Q: What chemical problem does this site on a bacterial DUF1272 domain-containing protein pose for an antibody Fv?
Target: MKVLLRSKITCSECGHQKEEEMPTNACQFFYYCESCGMLLRPKAGDCCVFCSYGSVPCPPVQQGSCAC
Starting design: VH: EVKLVESGGGLVQPGGSLKLSCAASGITVSSYFMSWVRQTPEKRLEWVAYIALSSSYTYYPDTVKGRFTISRDNAKNSLYLQMSSLRSEDTAMYYCARLILDPFANRGLDVWGAGTTVTVSS VL: DIQMTQSPSSLSASLGGKVTITCKASQDIYNLIAWYQHKPGKGPRLLIQYDNKLAPDIPSRFTGSGSGRDYSFSISNLEPEDIAIYYCLQQGTGMTFGGGTQLEIK

A: It mixes aromatic strand residues, cysteine-bearing loops and charged side chains, so a binder must cover greasy surface while satisfying polar groups. All structures here are computed, and every effect on binding is a calculation, not an experimental measurement. HC and LC mark the binder's heavy and light chains, each numbered sequentially; unmarked residues are the target's.

Q: HC Phe104 contacts target Glu20, Gln28, Tyr31 and Phe50, LC Tyr30 hydrogen-bonds to Arg41, and HC Leu109 has no steady partner. Are HC p.Phe104Leu, HC p.Leu109Met and LC p.Tyr30Trp together better, worse or equivalent?

A: Equivalent, by prediction, so the start remains the working design. HC Leu104 keeps those neighbours and adds a backbone hydrogen bond to Gln28, while LC Trp30 touches Arg41 without bonding. Gains and losses may cancel.

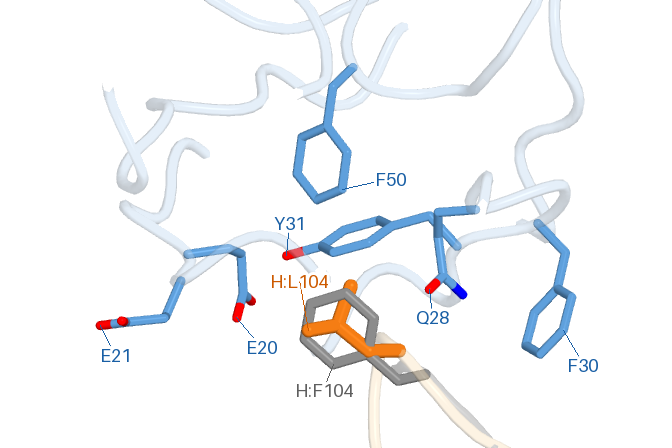
HC p.Phe104Leu near Gln28, Tyr31 and Phe50, with the old side chain gray, the new orange and target residues blue. Dashes in these pictures mark polar contacts in a single prediction; the text goes by what most predictions agree on, which may be fewer bonds.

Q: HC Tyr50 bonds to the Cys36 backbone and touches Gly37; LC Tyr50 rests on Phe30. Is binding diminished with HC p.Tyr50Gln and LC p.Tyr50Phe?

A: Yes, predicted binding is diminished. Neither replacement holds a steady contact, and LC Tyr30 loses Arg41. Glutamine probably cannot cover the cysteine loop as a ring does.

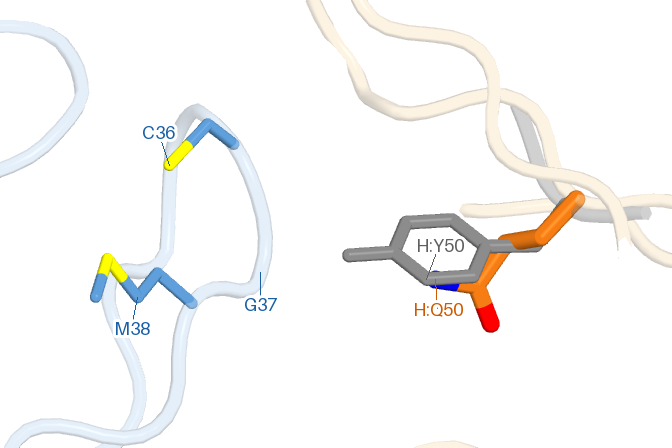
HC p.Tyr50Gln beside Cys36, Gly37 and Met38.

Q: Take HC Tyr50 at Cys36 again, and HC Phe104 against Tyr31 and Phe50. Do HC p.Tyr50Ile and HC p.Phe104Arg gain or lose affinity?

A: They lose much of the predicted affinity, and no reliable pose emerges. Removing a hydrogen-bonding ring and putting charge in a largely aromatic pocket could each contribute.

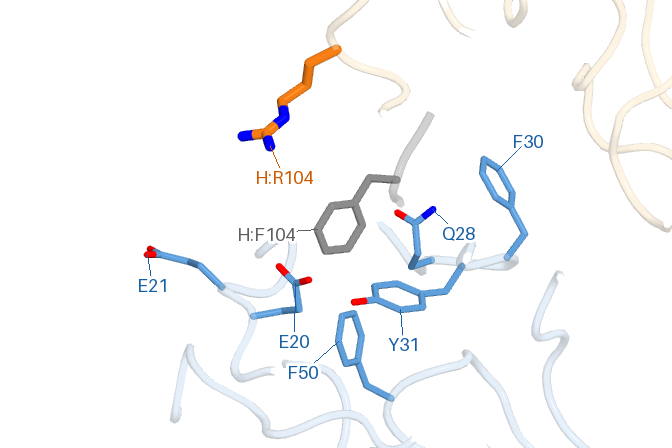
HC p.Phe104Arg, overlaid on the earlier pose, near Tyr31 and Phe50.

Q: HC Phe33 covers Glu34, Cys36 and Gly37, and HC Phe104 occupies that pocket. HC Asn106 grazes Tyr32, to which the LC Gln91 backbone bonds. Would HC p.Phe33Leu, HC p.Phe104Leu, HC p.Asn106Ser and LC p.Gln91Ser help or hurt?

A: They are predicted to help, and become the working design. LC Ser91 adds a side-chain hydrogen bond to Tyr32. HC Leu33 touches only lightly, but new bonds join HC Leu53 to Ser35, HC Tyr59 to Glu13 and HC Leu104 to Gln28. Smaller side chains may permit a closer fit, though no single change can claim credit.

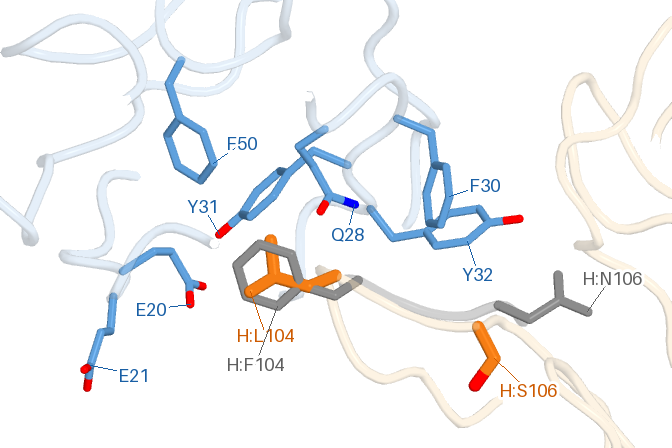
HC p.Phe104Leu and HC p.Asn106Ser near Gln28, Tyr31, Tyr32 and Phe50.

Q: HC Leu53 pairs backbones with Ser35, and HC Tyr59 meets Glu13 and Met38. HC Ala105 skims Phe30; LC Gly92 skims Tyr32 and Leu39. Are HC p.Leu53Tyr, HC p.Tyr59Glu, HC p.Ala105Val and LC p.Gly92Pro enhancing, neutral or detrimental?

A: Strongly detrimental, as modelled. HC Tyr53 bonds to the Glu34 backbone in place of the Ser35 pairing. HC Glu59 loses both partners, perhaps repelled by Glu13.

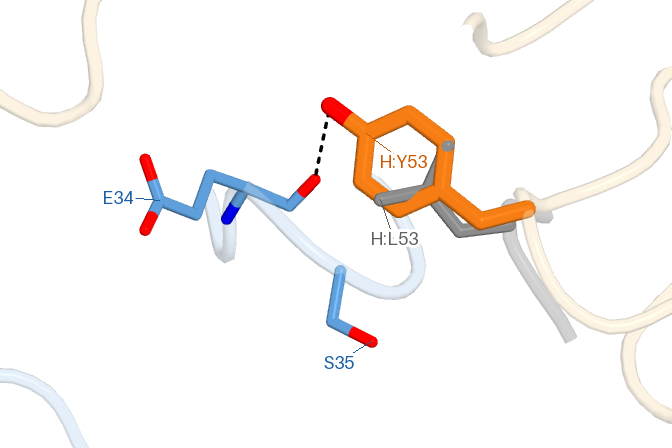
HC p.Leu53Tyr beside Glu34 and Ser35.

Q: LC Leu32 contacts Phe30, Tyr32 and Leu39. LC Tyr50 and, faintly, HC Ala105 touch Phe30, while HC Tyr59 bonds to Glu13. Do HC p.Tyr59Asn, HC p.Ala105Met, LC p.Leu32Tyr and LC p.Tyr50Phe sacrifice binding strength?

A: Yes, computed strength falls. LC Tyr32 bonds to Gln28 and the Phe30 backbone, but the other three replacements lack steady contacts and LC Tyr30 loses Arg41. The new bonds apparently cannot compensate.

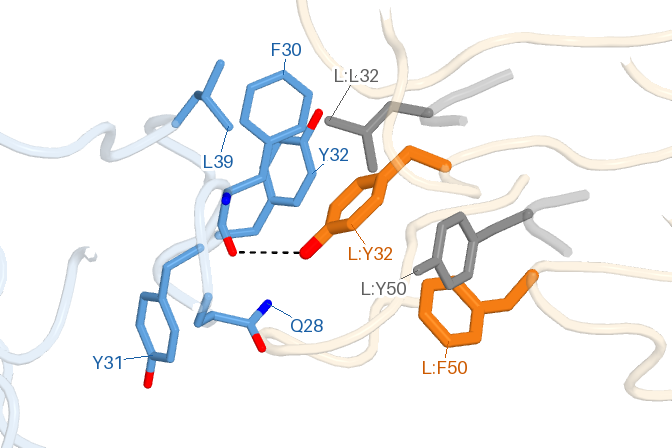
LC p.Leu32Tyr and LC p.Tyr50Phe near Gln28, Phe30 and Tyr32.

Q: HC Leu33 brushes the loop from Glu34 to Gly37, HC Leu53 holds Ser35, and HC Tyr57 lies against Cys14. How do you evaluate HC p.Leu33Val, HC p.Leu53Asn and HC p.Tyr57Met?

A: As a far worse predicted binder. HC Asn53 trades the Ser35 backbone pairing for a bond to Glu34, HC Met57 leaves Cys14, and HC Tyr59 loses its Glu13 bond. The grip on the cysteine loops seems to loosen.

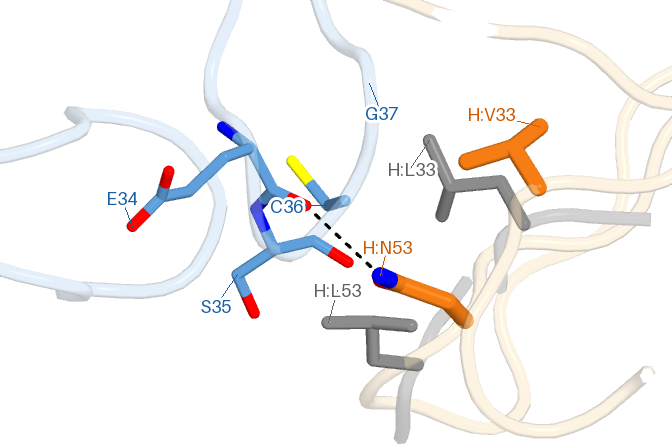
HC p.Leu53Asn and HC p.Leu33Val near Glu34, Ser35, Cys36 and Gly37.

Q: HC Leu101 contacts Tyr32, Cys33 and Glu34, and HC Ala105 grazes Phe30. Is binding diminished with HC p.Leu101Val and HC p.Ala105Arg?

A: No, it is enhanced in the prediction, and both enter the working design. HC Val101 keeps Tyr32 and Glu34, while HC Arg105 only grazes Phe30. The contacts do not explain the gain.

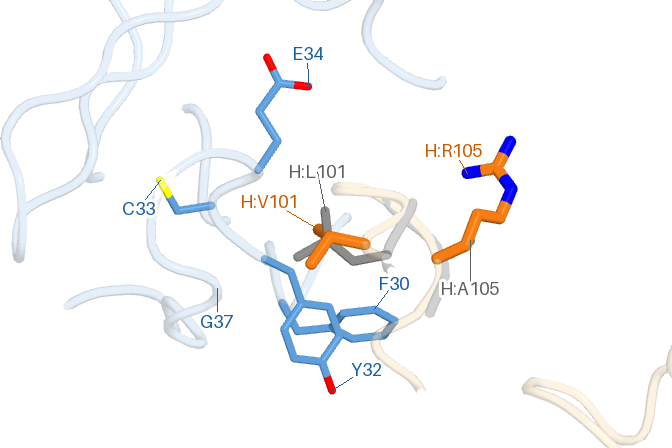
HC p.Leu101Val and HC p.Ala105Arg near Phe30, Tyr32 and Glu34.

Q: LC Tyr30 bonds to Arg41; LC Lys53 has no steady partner. Do LC p.Tyr30Trp and LC p.Lys53Glu gain or lose affinity?

A: Neither; expected affinity is about unchanged, and the working design stands. Tryptophan's broad ring against Arg41 may offset the lost hydrogen bond, and LC Glu53 stays out of contact.

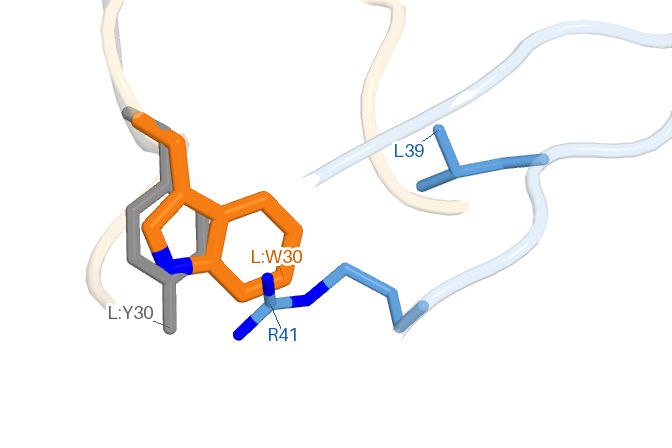
LC p.Tyr30Trp near Leu39 and Arg41.

Q: HC Ser54 skims Ser35, and LC Leu32 sits against Phe30 and Tyr32. Would HC p.Ser54Thr and LC p.Leu32Tyr help or hurt?

A: Hurt, according to the prediction. Both keep their partners, but LC Tyr30 shifts from Arg41 to Phe30. The bulkier LC Tyr32 may crowd it aside.

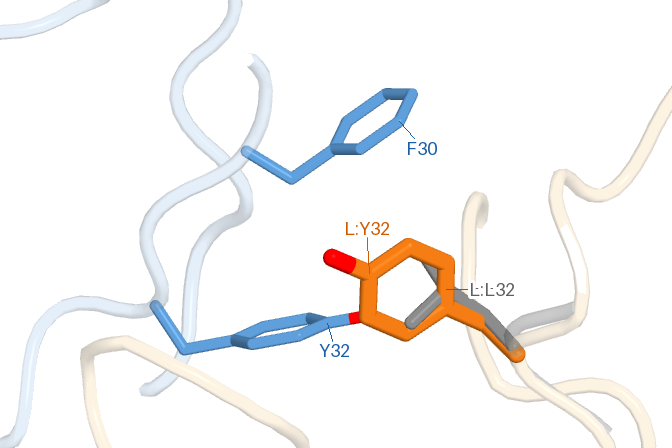
LC p.Leu32Tyr beside Phe30 and Tyr32.

Q: HC Leu53, HC Leu104, LC Tyr30 and LC Ser91 bond to Ser35, Gln28, Arg41 and Tyr32 respectively. How would you classify HC p.Leu53Tyr, HC p.Leu104Arg, LC p.Tyr30Leu and LC p.Ser91Leu?

A: As severely detrimental to predicted affinity, with no dependable placement on the target. Four anchors change together, so the cause is unresolved, though arginine at HC 104 again accompanies a large loss.

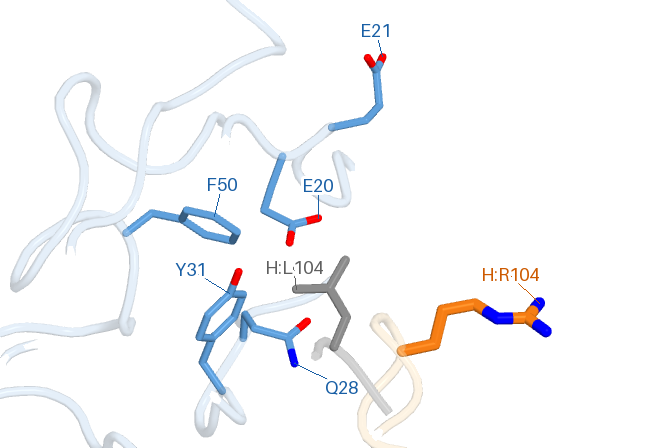
HC p.Leu104Arg, overlaid on the earlier pose, near Gln28, Tyr31 and Phe50.

Q: HC Tyr59 spans Glu13 and Met38; HC Ser106 brushes Tyr32. Do HC p.Tyr59Ser and HC p.Ser106Thr sacrifice strength?

A: Yes, modelled strength drops. HC Thr106 still brushes Tyr32, but HC Ser59 loses both partners. Like glutamate and asparagine, serine probably lacks tyrosine's reach and surface.

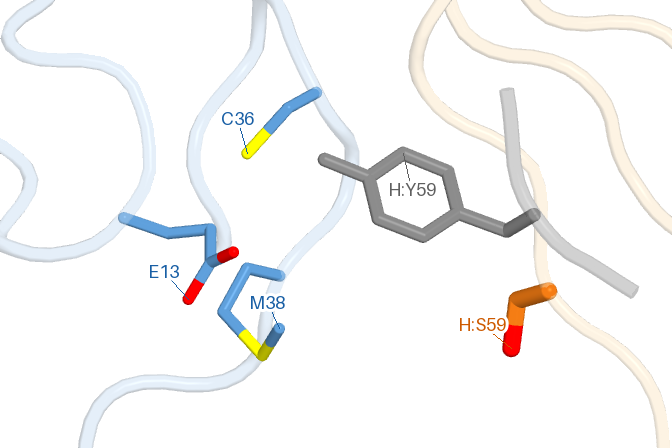
HC p.Tyr59Ser near Glu13, Cys36 and Met38.

Q: LC Leu32 touches Phe30 and Tyr32, and LC Gly92 lies just beside Tyr32 and Leu39. Are LC p.Leu32Ile and LC p.Gly92Arg better, worse or equivalent?

A: Far worse by prediction, leaving the pose uncertain. Branching near the backbone, or a long charged chain replacing glycine, may not fit around target Tyr32.

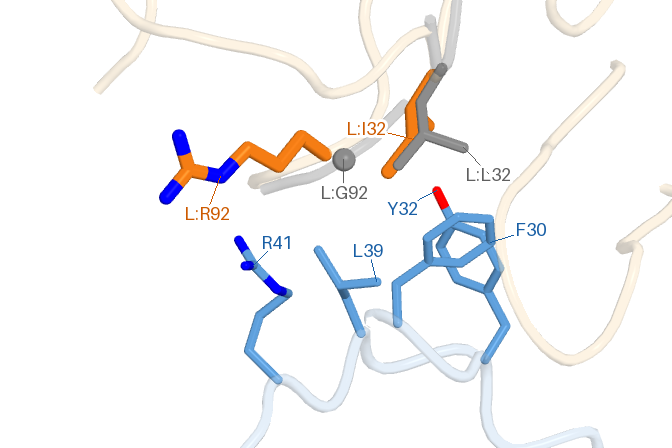
LC p.Leu32Ile and LC p.Gly92Arg, overlaid on the earlier pose, near Phe30, Tyr32 and Leu39.

Q: LC Tyr30 bonds to Arg41, while HC Leu109 and LC Tyr50 currently lack steady contacts. Is binding diminished with HC p.Leu109Met, LC p.Tyr30Trp and LC p.Tyr50His?

A: No, predicted binding stays about level, so nothing is carried forward. Tryptophan again rests on Arg41, and the other two remain disengaged, which probably explains the tolerance.

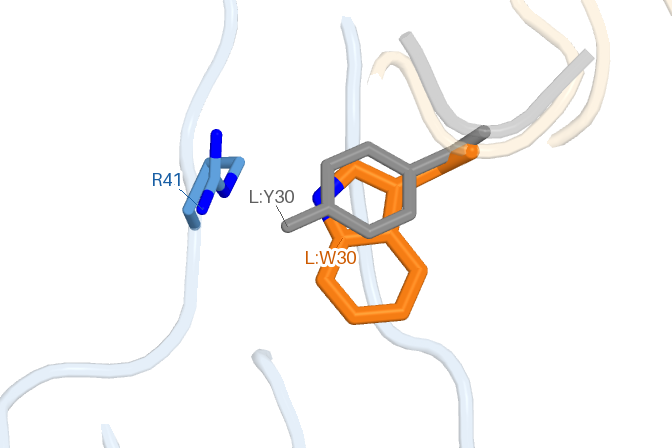
LC p.Tyr30Trp beside Arg41.

Q: LC Asn31 and LC Gly94 have no steady partners, and LC Tyr30 still holds Arg41. Do LC p.Tyr30Trp, LC p.Asn31Gly and LC p.Gly94Leu gain or lose affinity?

A: They gain predicted affinity and join the working design. LC Leu94 makes a hydrophobic contact with Met38, and LC Trp30 reaches Phe29 as well as Arg41. Since tryptophan featured in neutral steps before, its companions probably matter.

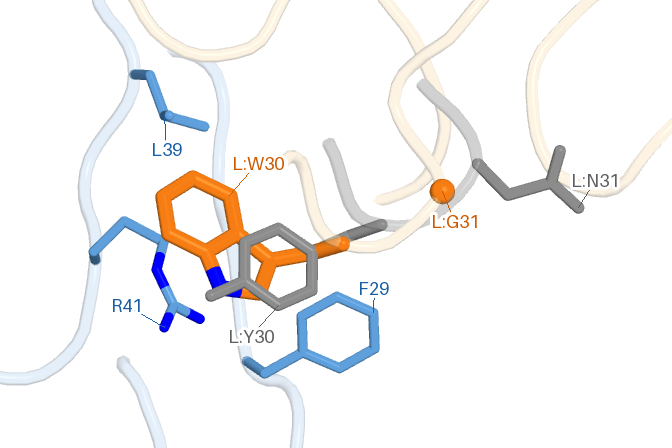
LC p.Tyr30Trp and LC p.Asn31Gly near Phe29, Leu39 and Arg41.

Q: HC Tyr50 bonds to Cys36 and covers Gly37, HC Ser106 skims Phe30 and Tyr32, and LC Tyr50 touches Phe30. Would HC p.Tyr50Glu, HC p.Ser106Asp and LC p.Tyr50Arg help or hurt?

A: Hurt greatly, in the calculation, and no trustworthy pose results. Three charges facing uncharged surface would likely be costly to strip of water.

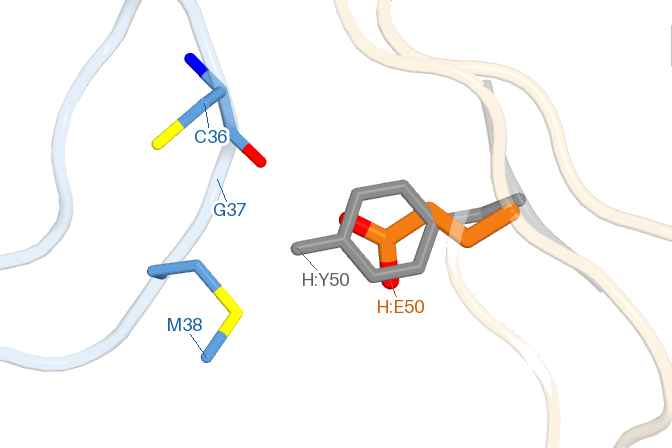
HC p.Tyr50Glu, overlaid on the earlier pose, near Cys36, Gly37 and Met38.

Q: HC Ser54 grazes Ser35; LC Leu32 contacts Phe30, Tyr32 and Leu39. Are HC p.Ser54Glu and LC p.Leu32Tyr enhancing, neutral or detrimental?

A: Detrimental to expected affinity. LC Tyr32 misses Leu39, LC Trp30 loses Arg41, and LC Leu94 loses Met38. Every step with this tyrosine breaks the Arg41 contact, suggesting crowding.

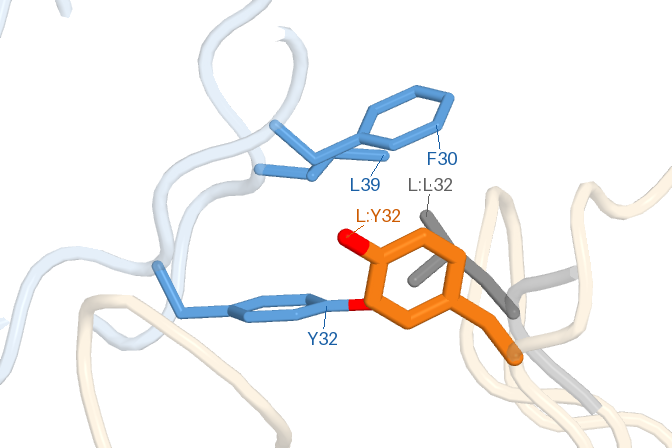
LC p.Leu32Tyr near Phe30, Tyr32 and Leu39.

Q: Which design is best overall?

A: The working design, with a confidently modelled interface and far better predicted binding than the start. It carries HC p.Phe33Leu, p.Leu101Val, p.Phe104Leu, p.Ala105Arg and p.Asn106Ser, plus LC p.Tyr30Trp, p.Asn31Gly, p.Gln91Ser and p.Gly94Leu.
Sequence: VH: EVKLVESGGGLVQPGGSLKLSCAASGITVSSYLMSWVRQTPEKRLEWVAYIALSSSYTYYPDTVKGRFTISRDNAKNSLYLQMSSLRSEDTAMYYCARLIVDPLRSRGLDVWGAGTTVTVSS VL: DIQMTQSPSSLSASLGGKVTITCKASQDIWGLIAWYQHKPGKGPRLLIQYDNKLAPDIPSRFTGSGSGRDYSFSISNLEPEDIAIYYCLQSGTLMTFGGGTQLEIK

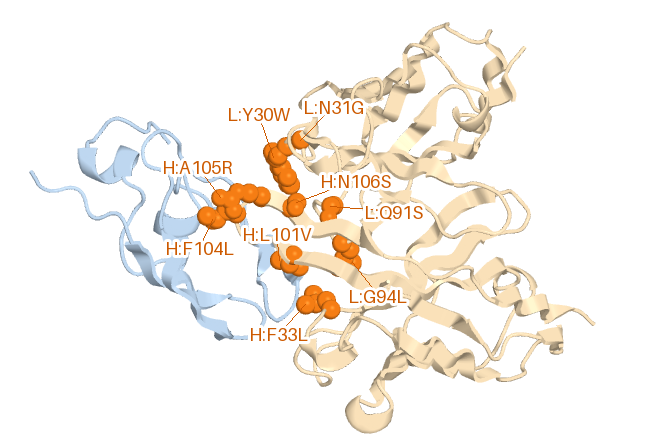
The final complex, target pale blue and binder pale orange, with changed side chains as orange spheres.

Q: What does this target want from a binder?

A: The predictions favor tyrosines at HC 50, 57 and 59 against Cys36, Cys14 and Glu13, with HC Leu53 pairing backbones with Ser35. Target Tyr32 is a hub, met by HC Val101, HC Pro103, HC Arg107, LC Leu32 and a small, hydrogen-bonding LC Ser91. An uncharged hydrophobe suits HC 104 beside Tyr31 and Phe50, an aromatic suits LC 30 at Arg41, and LC Leu94 covers Met38.

Though inferred from combined changes, the things to avoid are replacing those HC tyrosines or HC Leu53, arginine at HC 104, tyrosine at LC 32, and substitutes for LC Gly92.